Single-residue swaps in a minibinder against a conserved protein

The target is a protein designated "Conserved protein".

Target sequence: MKDIKVWLTEKQLKRTAEILKERGYDVFLVENREEAKNIVLKLIPENATVGIGGSITIREIGVIEELEKRGNKVIHHWKEGLSPEEDLEIRRQELISDVFLSSVNALTFSGEIVNMEAIGNRVAAQIFGPKKVIVVVGRNKLVINLETAIWRIKNVVTPLNARRLRLELPCAEEGYCVDCNHPKRICRITTILEAPPARTPFTVILVNEDLGF

Starting minibinder, 94 residues: EDKIEIRFLNISAESKKGNRLLGHFAIIFINGKPVMMQVDVAVNNYDEEVEEEFEEAIEDAVEDEELAELMKEVAMEELEEYLEEFYGEYLESQ

Every structure here is predicted, and every statement about binding is inferred from those predictions rather than measured.

1. The first mutant carries G88E, at a binder loop position that has no stable contact with the target. It scores about level with the starting design, which remains the reference, the design on which the next swap is made. The glutamate finds no lasting partner either. Small shifts elsewhere, such as binder Y82 meeting target V156 and binder N44 leaving target Y176, have no evident net effect.

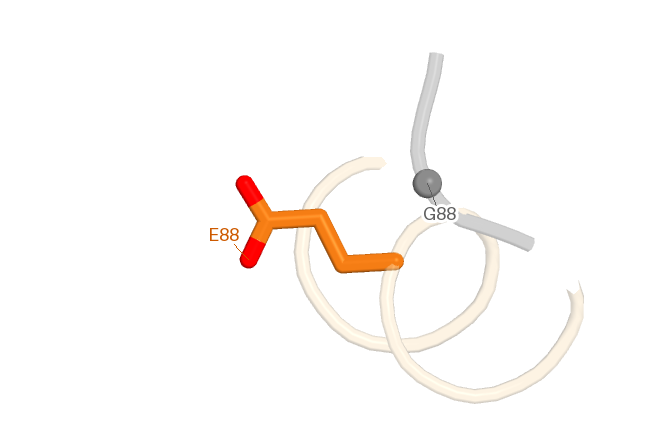
G88E, with the old side chain in gray and the new in orange; target residues, blue in the close-ups, are too distant to appear here. In every panel, a dashed line is a polar contact in that particular model; a bond that most other predictions lack is treated as absent in the text.

2. A26D replaces an alanine on the binder's second strand that rests against target I144. Predicted affinity falls sharply, and the swap is discarded. The mutant cannot be placed on the target with confidence, so its contacts are unknown. Aspartate probably crowds the isoleucine and brings a charge to a nonpolar surface, where shedding its water would be costly.

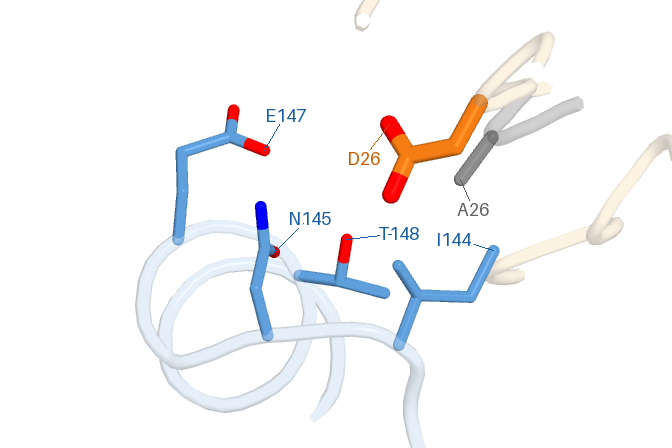
A26D, overlaid on the earlier design's pose, with target I144, N145, E147 and T148.

3. In the binder's second helix, E85L exchanges a glutamate that lies against target L160. The mutant scores above the reference and takes its place. L85 keeps the same partner, and a leucine pair plausibly makes a better hydrophobic contact than the charged side chain did. Binder F86 also gains a backbone hydrogen bond with target R163, and binder Y90 a hydrogen bond to target E60, which may contribute.

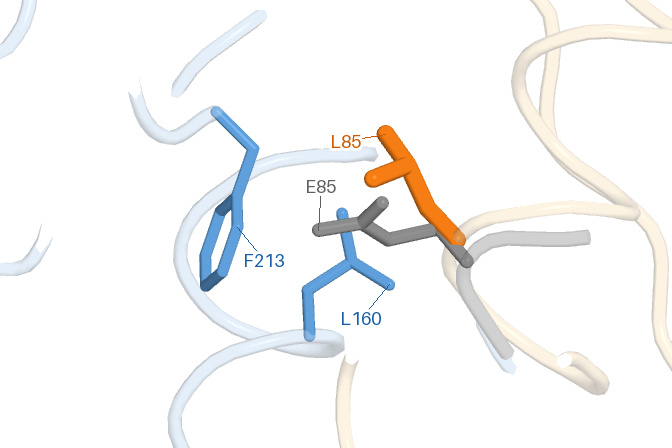
E85L beside target L160 and F213.

4. With L85 carried forward, E73R reverses the charge of a residue in the same helix that touches target M1. Predicted affinity is essentially unchanged, and the reference stands. The arginine holds no consistent contact, suggesting that the one with M1 is worth little.

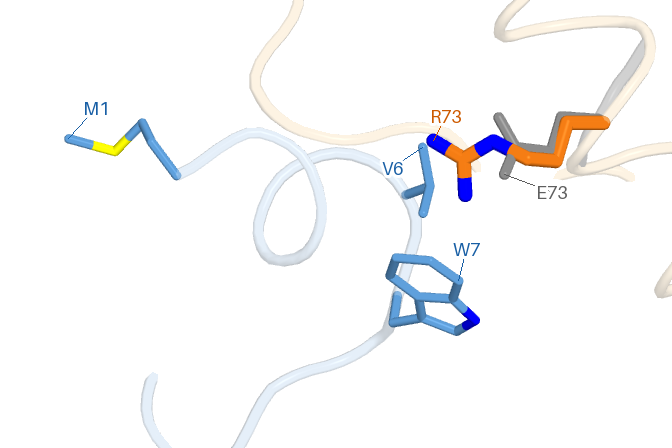
E73R with target M1, V6 and W7.

5. F8N replaces a phenylalanine on the binder's first strand that leans on target N145. Predicted affinity rises markedly, and this mutant, carrying both N8 and L85, becomes the reference. The asparagine hydrogen-bonds to target N145 and T148 and sits against E147, while binder H24 and Q38 add contacts in the same region. A compact amide seems to suit this polar patch better than a phenyl ring, which cannot supply those bonds.

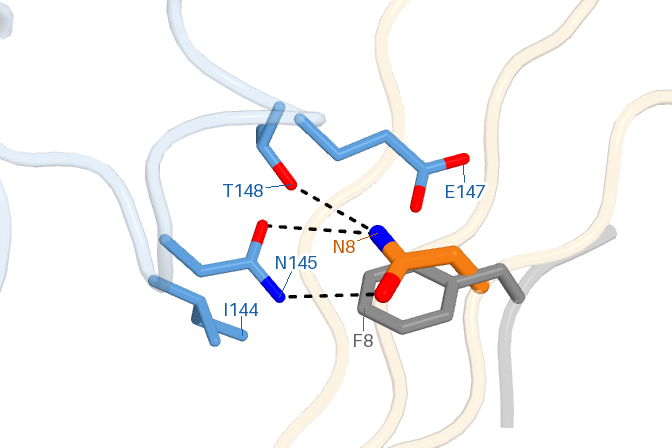
F8N among target I144, N145, E147 and T148.

6. On the binder's third strand, M37Y alters a methionine that only grazes target I4 and K5. The calculation disfavors the swap, and methionine is retained. The tyrosine brushes target M1, K5 and I144 without settling against any of them. Such marginal contacts do not explain the loss, although the rigid ring may be harder to accommodate.

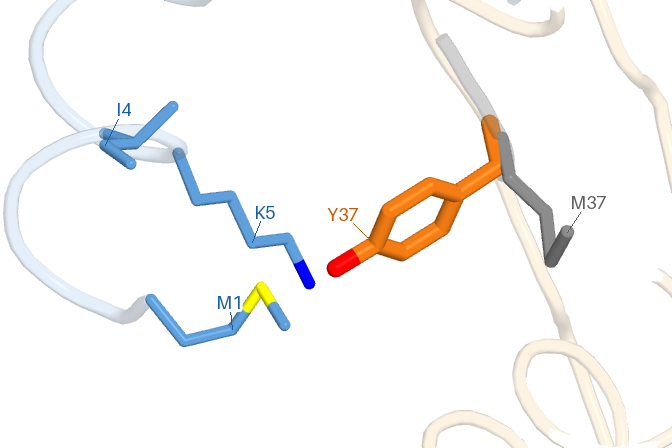
M37Y near target M1, I4 and K5.

7. I6R puts arginine in place of a first-strand isoleucine that is in contact with target I144. The mutant scores below the reference and is set aside. R6 makes no persistent contact with the target. The likely cost is the loss of nonpolar cover over I144, which a long, charged side chain provides poorly.

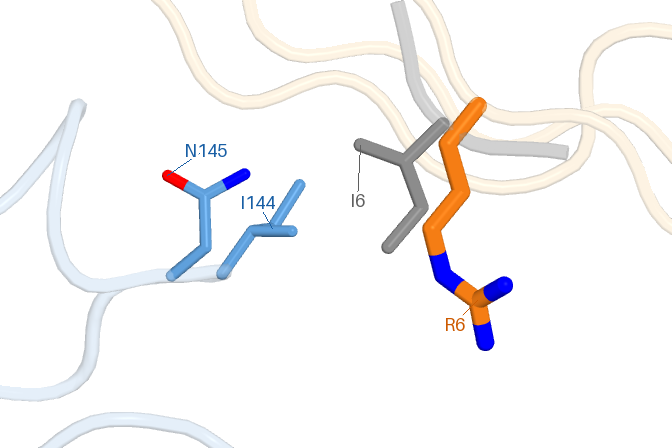
I6R with target I144 and N145.

8. Q38T shortens a third-strand glutamine that hydrogen-bonds to the target backbone at L142 and I144 and fits against V143, I144 and T148. The swap is strongly disfavored by the calculation, so Q38 stays. Threonine still touches target I144 but loses the hydrogen bonds and the remaining packing. Although polar, it is probably too short to reach the backbone groups that the glutamine amide engages.

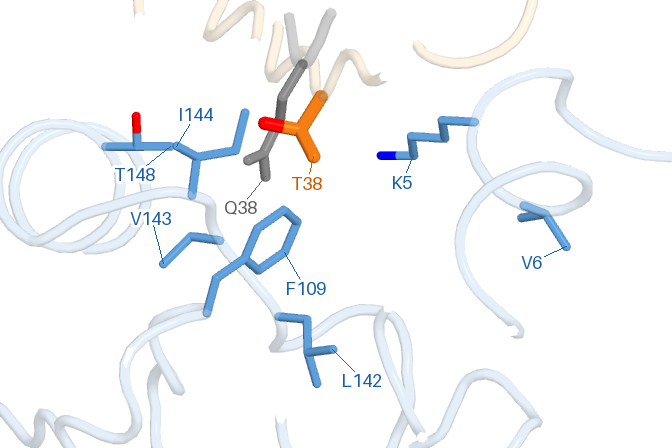
Q38T with target K5, V6, F109, L142, V143, I144 and T148.

9. N10S changes a first-strand asparagine that forms a hydrogen bond with target W151. Predicted affinity holds roughly steady, and the reference keeps N10. Serine only skims the tryptophan, so this particular bond appears dispensable, perhaps because water can replace it.

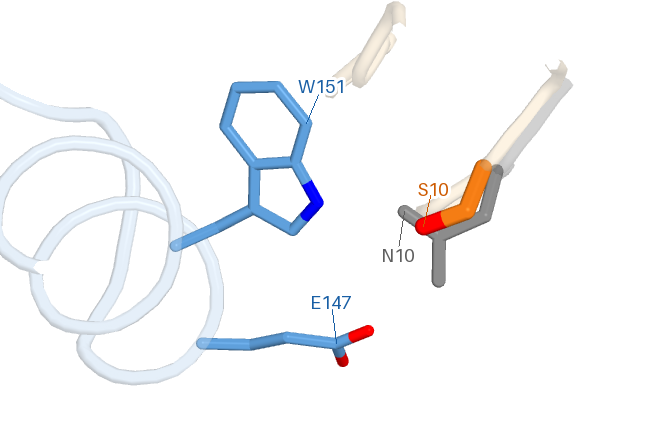
N10S beside target E147 and W151.

10. The swap P34V removes a third-strand proline that sits against target I4. The calculation has no clear preference, and the swap is not adopted. Valine does not maintain that contact, and binder Q38 also loses its packing with target T148. Neither contact seems to count for much in this mutant.

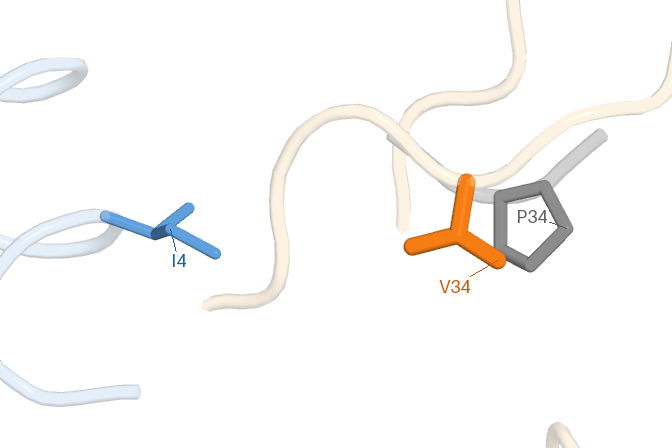
P34V with target I4.

11. E92A trims a glutamate in the binder's third helix that has no regular partner on the target. The mutant scores alongside the reference, which is kept. Alanine likewise makes no stable contact, as expected for a position outside the interface.

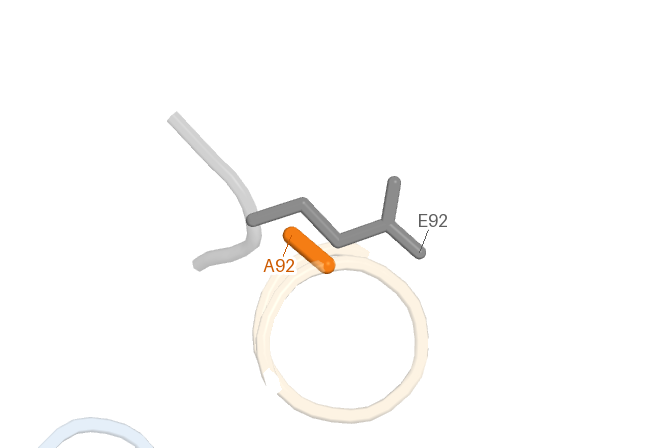
E92A, with no target residue close enough to be drawn.

12. In the second helix, E81S replaces a binder glutamate that lacks a lasting target contact in the reference. Predicted affinity hardly moves, and E81 remains. Serine gains no partner, suggesting that neither the charge nor the length matters much here.

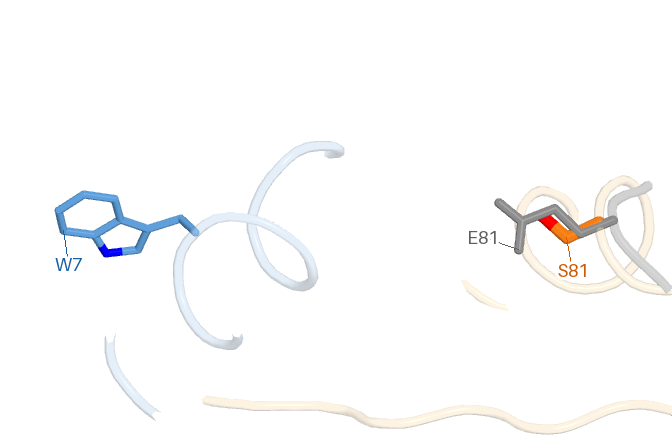
E81S with target W7.

13. E73D shortens the binder glutamate at position 73, which in the current reference lies against target K2. The result is a computed tie, leaving the reference in place. Aspartate does not sustain the contact. Together with the arginine mutant, this suggests that contact between this position and the target's N-terminus adds little.

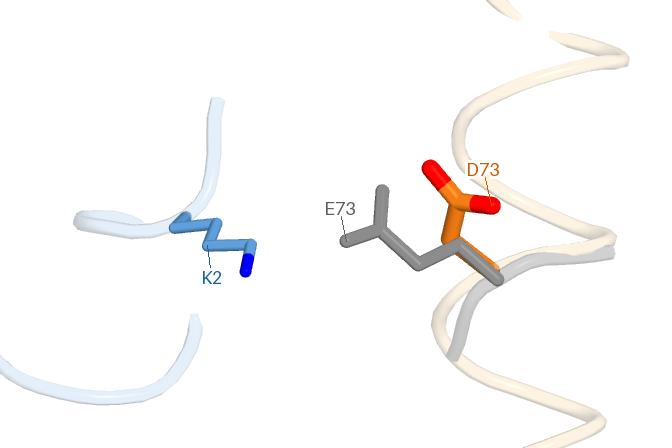
E73D near target K2.

14. N8S replaces the binder asparagine that bonds to target N145 and T148 and touches E147. The mutant scores about the same as the reference, and N8 is carried on. Serine forms a hydrogen bond to target E147 instead. Taken with the phenylalanine comparison, this points to a preference for a small hydrogen-bonding side chain, with some freedom in its partner.

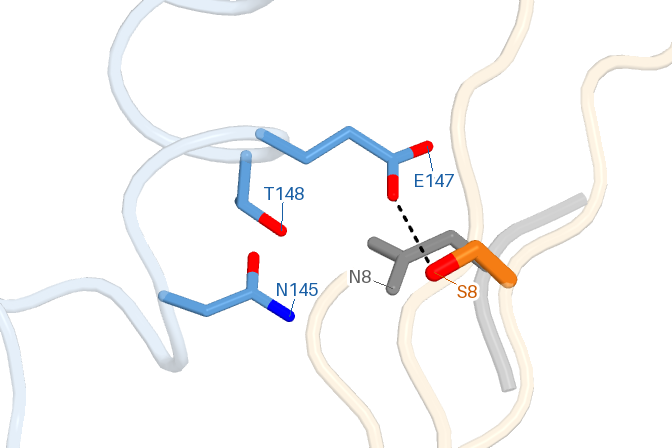
N8S with target N145, E147 and T148.

15. E78D shortens a second-helix glutamate that forms a salt bridge with target K5 in the starting design but has no stable contact in the reference. The calculation neither favors nor disfavors it, and the swap is not kept. Aspartate is also unpaired with the target, so the early salt bridge looks incidental.

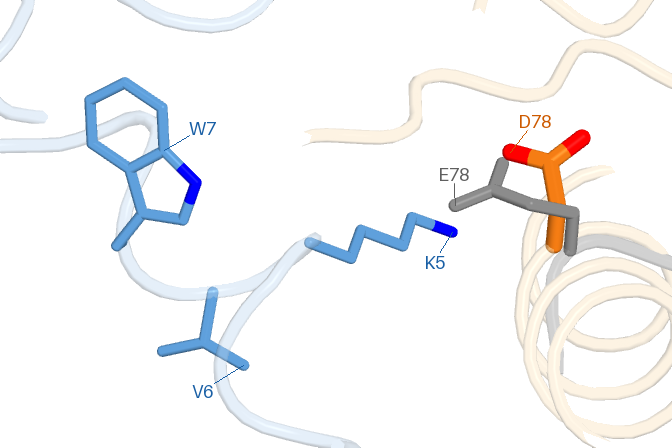
E78D with target K5, V6 and W7.

The best design overall is mutant 5, which combines F8N and E85L. It scores far above the starting design, and its interface is predicted with confidence.

Final sequence: EDKIEIRNLNISAESKKGNRLLGHFAIIFINGKPVMMQVDVAVNNYDEEVEEEFEEAIEDAVEDEELAELMKEVAMEELEEYLELFYGEYLESQ

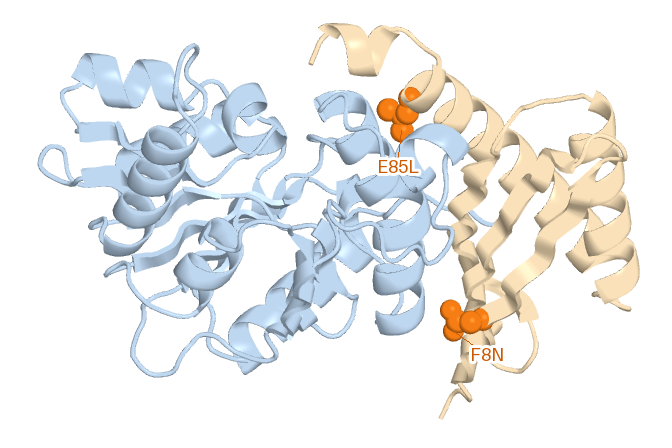
The whole final complex, with the target in pale blue, the binder in pale orange and the side chains changed by F8N and E85L as orange spheres.

The predictions favor a binder whose strands cover target I144 with nonpolar side chains while satisfying the polar groups around it. That means isoleucine at binder position 6, a small alanine at 26, glutamine at 38 to reach the target backbone, and a small hydrogen-bonding residue, asparagine or serine, at 8. On the binder's second helix, leucine is favored over glutamate at 85, where it joins F86 and the nearby L91 around target L160.

The modelled interface also includes a salt bridge from binder D40 to target R152, binder L22 against target W151 and Y176, and a backbone pairing of binder N44 with target E174, although no swap tests these. The calculation argues against charged side chains facing target I144, threonine at binder position 38, phenylalanine at 8 and tyrosine at 37. It is largely indifferent to the swaps tried at binder positions 10, 34, 73, 78, 81, 88 and 92.